# Substitutions in a nanobody against a TsaA-like domain-containing protein

Target, a TsaA-like domain-containing protein: MKLTPIGTAHTEYQTKEEAPKQGKYSDKTATIEIFSEYKKGLEDVSDLEFIVVLYWQDKSDRSTLSAQPPFANREYGVFATRSPNRPNPIALCVCELVSVEDNKLEVTGLDALDGSPILDIKAYSQDIDTNKSVTKDDQ

Starting nanobody, numbered sequentially along the chain: QVQLAESGGGLVQPGGSLRLSCSASGGKFIFPSMGWYRQAPGKQRELVASIRFLLPIRTNYADSVKGRFTISRDNVEKRVYLEMNNLKPEDTAVYYCNAYAKREDYWGQGTQVTVSS

In silico complex, binder last:
Amino acid sequence: MKLTPIGTAHTEYQTKEEAPKQGKYSDKTATIEIFSEYKKGLEDVSDLEFIVVLYWQDKSDRSTLSAQPPFANREYGVFATRSPNRPNPIALCVCELVSVEDNKLEVTGLDALDGSPILDIKAYSQDIDTNKSVTKDDQ
Amino acid sequence: QVQLAESGGGLVQPGGSLRLSCSASGGKFIFPSMGWYRQAPGKQRELVASIRFLLPIRTNYADSVKGRFTISRDNVEKRVYLEMNNLKPEDTAVYYCNAYAKREDYWGQGTQVTVSS
Repeated sequence: MKLTPIGTAHTEYQTKEEAPKQGKYSDKTATIEIFSEYKKGLEDVSDLEFIVVLYWQDKSDRSTLSAQPPFANREYGVFATRSPNRPNPIALCVCELVSVEDNKLEVTGLDALDGSPILDIKAYSQDIDTNKSVTKDDQ
Repeated sequence: QVQLAESGGGLVQPGGSLRLSCSASGGKFIFPSMGWYRQAPGKQRELVASIRFLLPIRTNYADSVKGRFTISRDNVEKRVYLEMNNLKPEDTAVYYCNAYAKREDYWGQGTQVTVSS
């Protein structure tokens, strides 16, 4: 099995230190550029308020199976965490869709580094994606 | 329109604890984030803590409150909480709930927190 990128993220973040560590939602927009062979898949996307973006974290360490979440006092198996350092560094980021023009989506809330490969885009549904009642955690 | 309702402020001694709560109502918005700001007399409003409501869930804290304050959320009820521990006189301020939606910030009326012996 091999993942084929469908596009590229264009953001202001050149390094991990520039990416949103502050947690404050930024009004900065980013562009998701979809390759022309996948452009037809953007039909009807402009009707969406929020989208799920799956992208590849190129600068991750793919050799580890352990991670320590920020508020944990020990390491956990990586699949019990959201660490970017994992065998397949697929990131999931829900973004607000600002506009779609031709093969480009303008979004807010994307935390990808500039040039990150886009793997997939899905519609976000609050009824489906928040169906479990998640209690007070910060992970 | 969107309304934010804060509660939990009050007078407390140094070293004490308070828990602030805020709920959002009156809109059909998904809020990408909510948080708390504070403003002491004569000072600018400053971020205290924020939490992202959309994946990935992330928290952010002002350096002055890290390790003492904890923000948490209830996504279903569109609520945010601020647990404030080991309070200091310099934490005295009006605390404002903030919510972000549709590229705009929404603000509560504020709740006074006073830390004094």

All structures and binding outcomes here are computed predictions, not measurements.

## Step 1: Met30 and Ala54

The binder takes methionine in place of Ile30 and alanine in place of Leu54. Both original residues rest against target Phe50 and Tyr124. With these substitutions, predicted binding falls sharply. No reliable pose emerges. Disturbed hydrophobic packing is a plausible cause, and the starting design remains the parent.

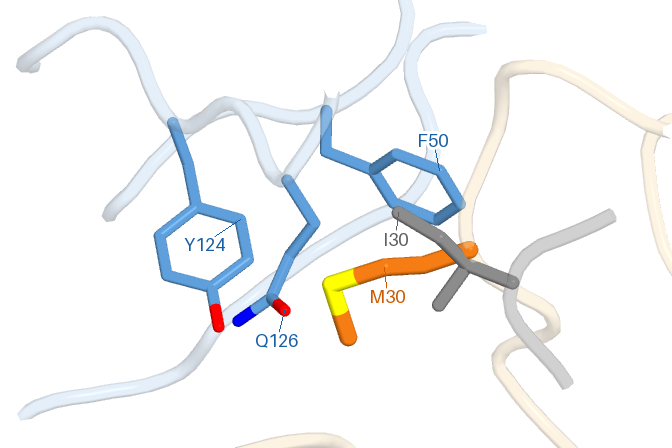
Methionine (orange) in place of Ile30 (gray), with target Phe50, Tyr124 and Gln126 (blue). Here and below, any dashes link polar atoms that lie close in one sampled model; the text goes by what most predictions agree on, which may be fewer bonds.

## Step 2: Ala33, Ala56 and His58

Alanine goes in place of Ser33 and Pro56, and histidine in place of Arg58. Respectively, these graze target Tyr25, pack against Cys93 and form a salt bridge with Asp111. The predicted verdict is strongly unfavorable. The variant's placement is uncertain, but histidine, shorter and mostly uncharged, probably cannot sustain the bridge.

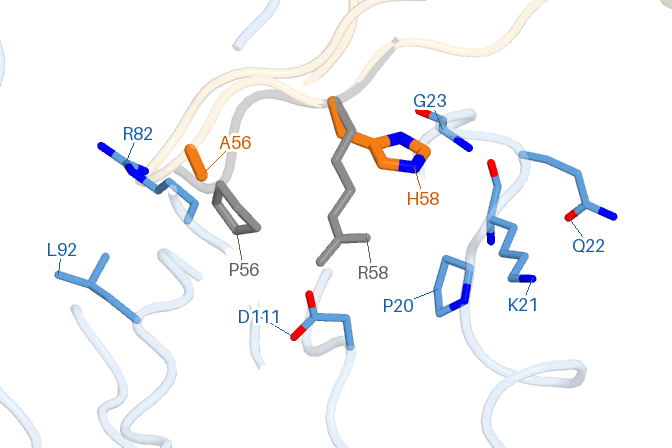
Histidine in place of Arg58 and alanine in place of Pro56, overlaid on the parent's pose near target Leu92 and Asp111.

## Step 3: Gly33, Val59 and Met100

The substitutions are glycine in place of Ser33, valine in place of Thr59 and methionine in place of Tyr100. Of the originals, only Tyr100 makes firm contact, with target Tyr25. Computed binding is essentially unaltered, and the parent is kept. In a shifted pose, Met100 meets target Ser26 and binder Arg103 reaches target Glu96, perhaps offsetting packing lost at target Tyr25 and Gly23.

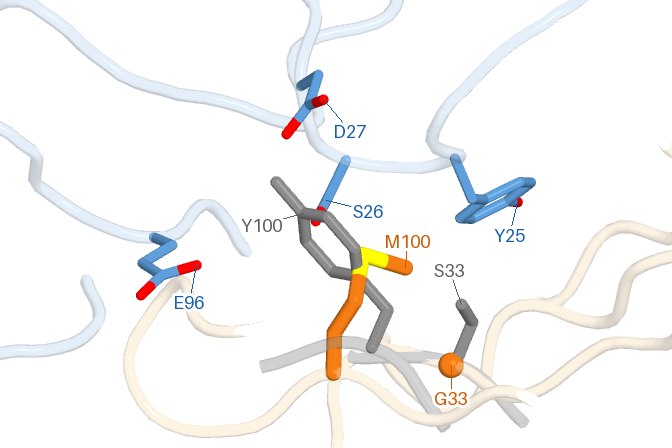
Methionine in place of Tyr100 and glycine in place of Ser33, with target Tyr25 and Ser26.

## Step 4: His32

Histidine stands in place of Pro32, which nestles against target Tyr25 and Phe50. This binder is predicted to underperform the parent. Its contacts are unresolved, though a larger, polar ring may fit poorly against the two aromatics.

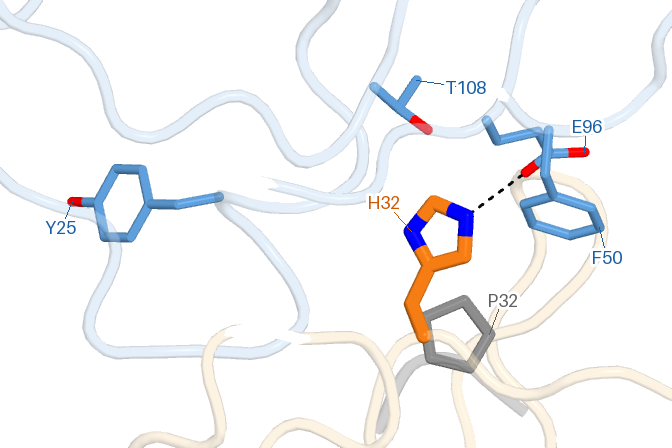
Histidine in place of Pro32, with target Tyr25 and Phe50.

## Step 5: Arg102

Arginine goes in place of Lys102, which brushes target Glu49 and Glu96. With this substitution, predicted binding stays about level, and the parent is retained. Arg102 forms a salt bridge with target Glu49, whose benefit may be cancelled by the cost of shedding water.

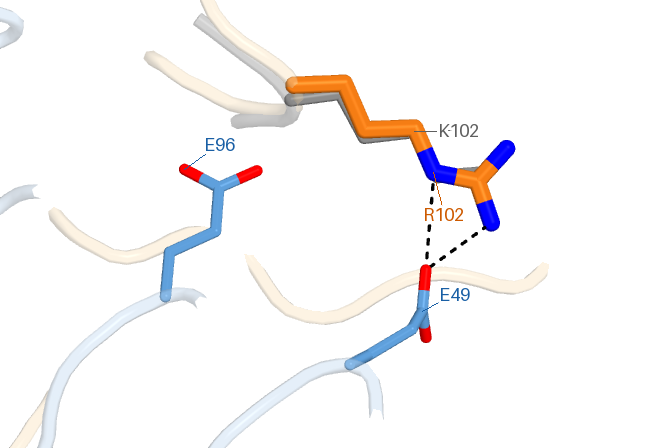
Arginine in place of Lys102, with target Glu49 and Glu96.

## Step 6: Ile32 and Phe58

Isoleucine in place of Pro32 accompanies phenylalanine in place of Arg58. The proline touches target Tyr25 and Phe50, and the arginine pairs with target Asp111. The modelled verdict is strongly unfavorable. No dependable pose is found. Phenylalanine cannot form a salt bridge, although either substitution could be responsible.

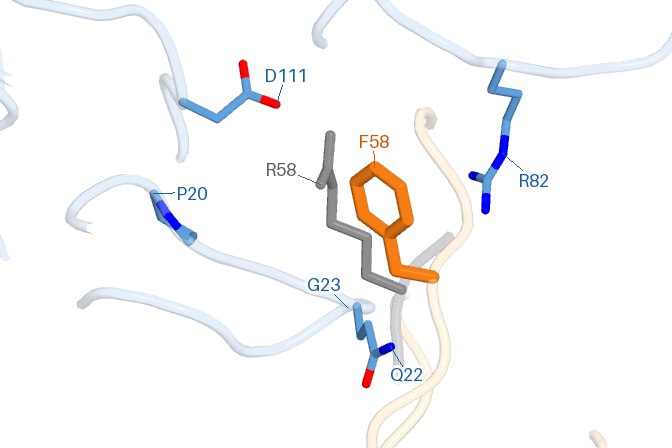
Phenylalanine in place of Arg58, with target Gln22 and Asp111.

## Step 7: Arg57

The binder takes arginine in place of Ile57, which only skims target Asp138. Computed binding is much weaker. The variant cannot be placed reliably, and so slight an original contact does not explain the loss.

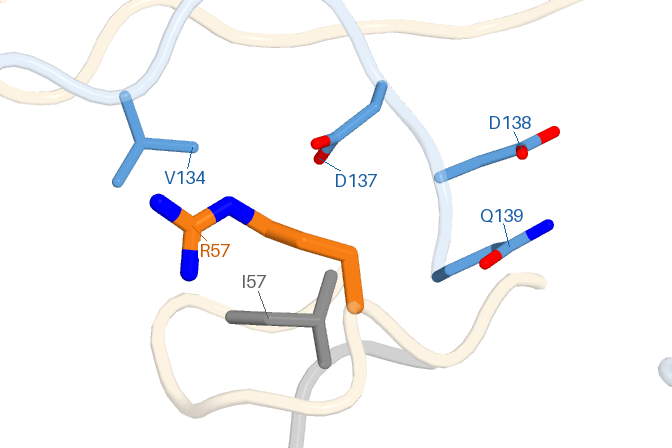
Arginine in place of Ile57, overlaid on the parent's pose near target Asp137 and Asp138.

## Step 8: Asn57, Trp100 and Arg102

This step puts asparagine in place of Ile57, tryptophan in place of Tyr100 and arginine in place of Lys102. The tyrosine leans on target Tyr25, while the other two graze acidic target residues. This binder is predicted to fall far short of the parent. Its pose is unclear. Since Arg102 alone is neutral, suspicion falls on positions 57 and 100.

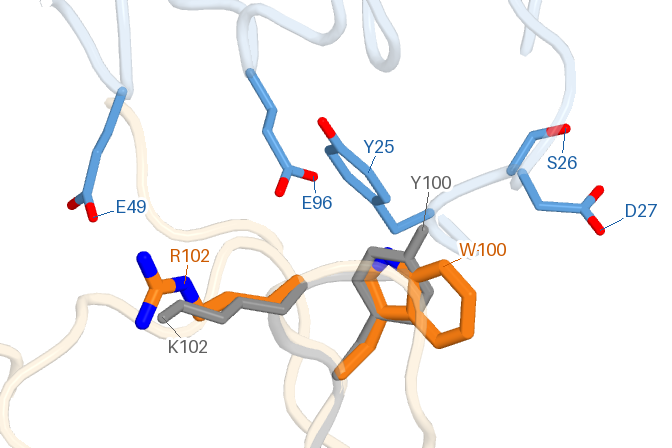
Arginine in place of Lys102 and tryptophan in place of Tyr100, overlaid on the parent's pose near target Tyr25 and Glu49.

## Step 9: Pro55

Proline goes in place of Leu55, which touches target Leu92 and shares a backbone hydrogen bond with target Val94. With this substitution, predicted binding rises, and the variant becomes the parent. Pro55 keeps the bond and now packs against Val94 itself. Its ring may hold the loop in a shape suited to that pairing.

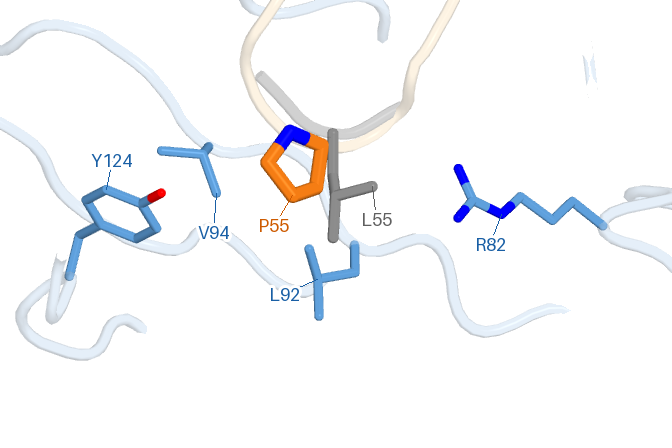
Proline in place of Leu55, with target Leu92 and Val94.

## Step 10: Thr30 and Tyr52

Threonine stands in place of Ile30, which contacts target Phe50, and tyrosine in place of Arg52, which engages target Tyr25 and the Val94 backbone. The predicted verdict is unfavorable. The pose shifts, yet those contacts survive and others appear, including Tyr52 against target Gly109. The contacts alone do not explain the decline.

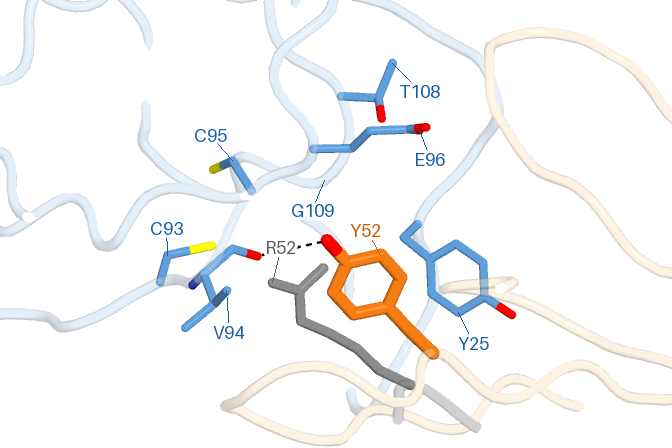
Tyrosine in place of Arg52, with target Tyr25, Val94 and Gly109.

## Step 11: Ile31 and Ile54

Isoleucine goes in place of both Phe31, which has no lasting target contact, and Leu54, which touches target Phe50, Val94 and Tyr124. Computed binding is tighter, and both substitutions carry forward. Ile54 keeps those partners and adds target Tyr25, while Ile31 remains unengaged. Binder Ser33 and Arg103 gain packing on target Tyr25 and Glu96, respectively. Isoleucine's branching may suit the hydrophobic patch, but neither substitution is tested alone.

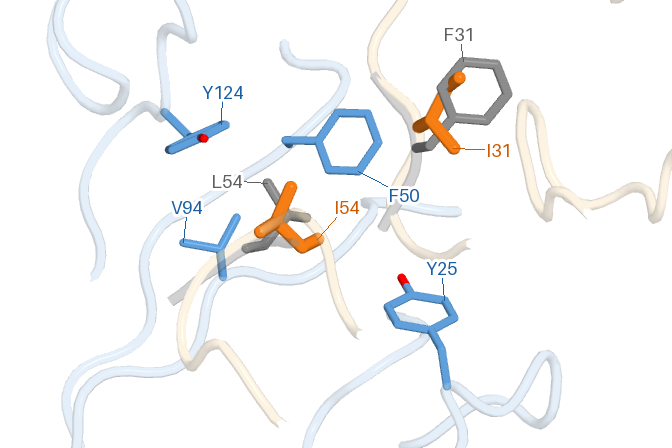
Isoleucine in place of Leu54 and Phe31, with target Tyr25, Phe50, Val94 and Tyr124.

## Step 12: Phe30, Tyr58 and Tyr102

The binder takes phenylalanine in place of Ile30 and tyrosine in place of Arg58 and Lys102. On the target, the isoleucine touches Phe50, Tyr124 and Gln126, the arginine pairs with Asp111, and the lysine grazes Glu96. This variant is predicted to trail the parent by a wide margin. Positions 30 and 102 keep their partners in a shifted pose, but Tyr58 lies against target Lys21 and Gln22. Losing the salt bridge probably contributes, as may losing binder Arg52's hydrogen bonds to target Val94 and Gly109.

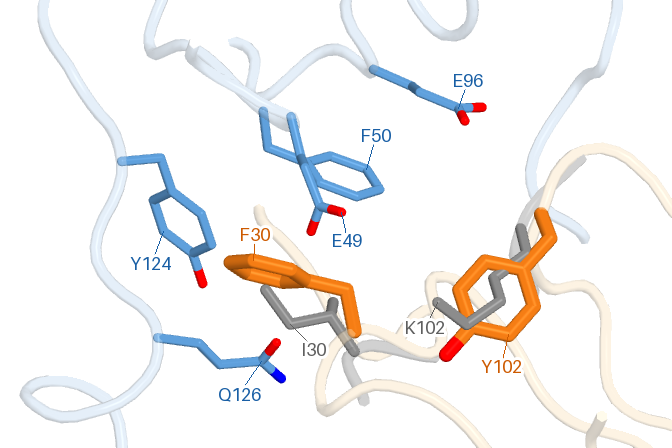
Phenylalanine in place of Ile30 and tyrosine in place of Lys102, with target Phe50, Glu96 and Tyr124.

## Step 13: Asp100

Aspartate stands in place of Tyr100, which rests on target Tyr25 and Asp27. With this substitution, predicted binding goes down. Asp100 gives up that packing and sits near target Glu96, where like charges probably repel. Binder Arg52 also loses its bond to target Gly109.

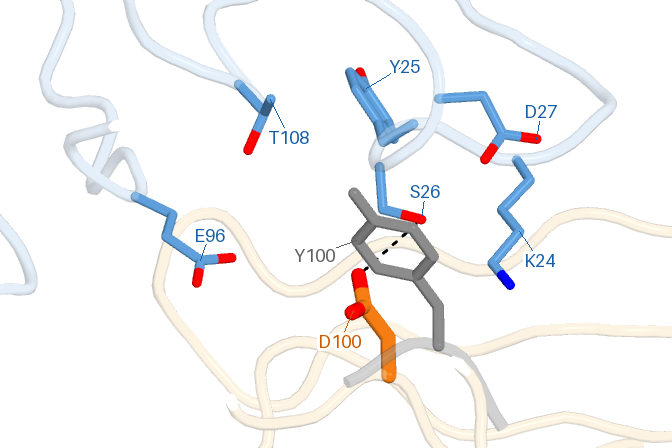
Aspartate in place of Tyr100, with target Tyr25, Asp27 and Glu96.

## Step 14: Glu103

Glutamate goes in place of Arg103, which lies along target Glu96 and Val98. The predicted verdict is strongly unfavorable. Glu103 finds no stable partner, and binder Arg52 again releases target Gly109. The reversed charge is likely unwelcome beside the target's glutamate.

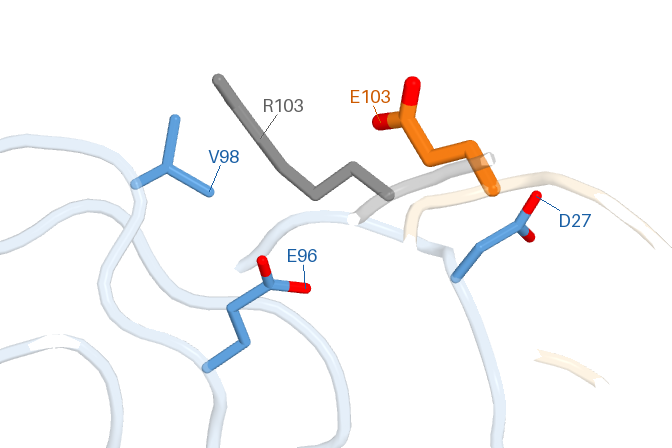
Glutamate in place of Arg103, with target Asp27, Glu96 and Val98.

## Step 15: Ala33, Trp50 and Leu53

The substitutions are alanine in place of Ser33, tryptophan in place of Ser50 and leucine in place of Phe53. Ser33 touches target Tyr25, Ser50 skims target Gln22 to Lys24, and Phe53 has no regular partner. This binder is predicted to outbind the parent and replaces it. Ala33 and Trp50 both pack against target Tyr25, while Leu53 stays unengaged. As the pose shifts, binder Arg52 gains a hydrogen bond to that tyrosine, and binder Tyr37 and Leu47 settle against target Lys24 and Gln22. Some packing on target Tyr124 and Asp27 is lost. Fuller enclosure of Tyr25 may explain the gain, which belongs to the substitutions jointly.

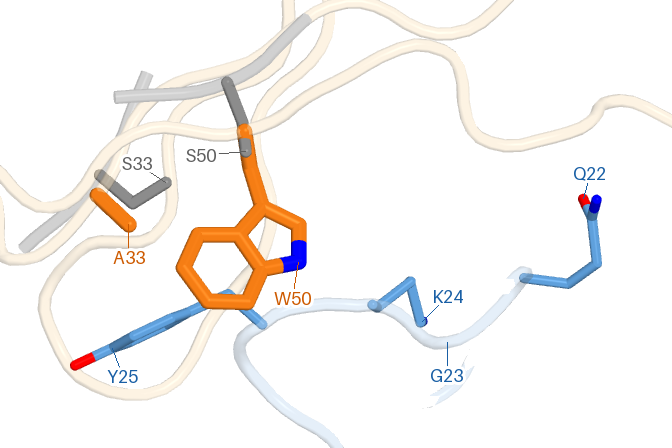
Tryptophan in place of Ser50 and alanine in place of Ser33, with target Lys24 and Tyr25.

## The resulting design

The best design carries Ile31, Ala33, Trp50, Leu53, Ile54 and Pro55. It is predicted to bind far better than the start, with moderate confidence in the modelled interface.

Final sequence: QVQLAESGGGLVQPGGSLRLSCSASGGKFIIPAMGWYRQAPGKQRELVAWIRLIPPIRTNYADSVKGRFTISRDNVEKRVYLEMNNLKPEDTAVYYCNAYAKREDYWGQGTQVTVSS

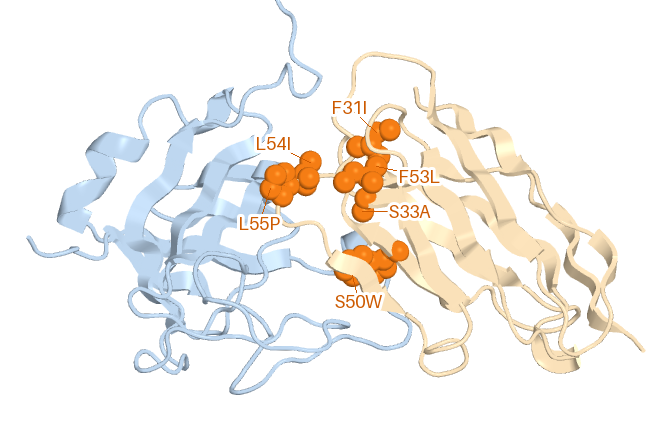
The final complex, with the target pale blue, the binder pale orange and substituted side chains as orange spheres.

## What the target wants from a binder

The predictions favor hydrophobic packing around target Tyr25 and Phe50, supplied by compact side chains at binder positions 30, 32, 33 and 54 and aromatic rings at 50 and 100. Methionine also appears tolerable at 100. Along the target's Cys93–Val94 strand, they favor proline at binder position 55, beside Pro56, with the backbone hydrogen bond intact.

The favored designs also keep the binder's interface arginines: Arg52 bonds to the target backbone, Arg58 pairs with target Asp111, and Arg103 lies beside target Glu96.

Single substitutions argue against acidic residues at binder positions 100 and 103, histidine at 32 and arginine at 57. Every variant replacing Ile30, Arg52 or Arg58 is also predicted to bind more weakly, so these are worth keeping, although none is changed in isolation.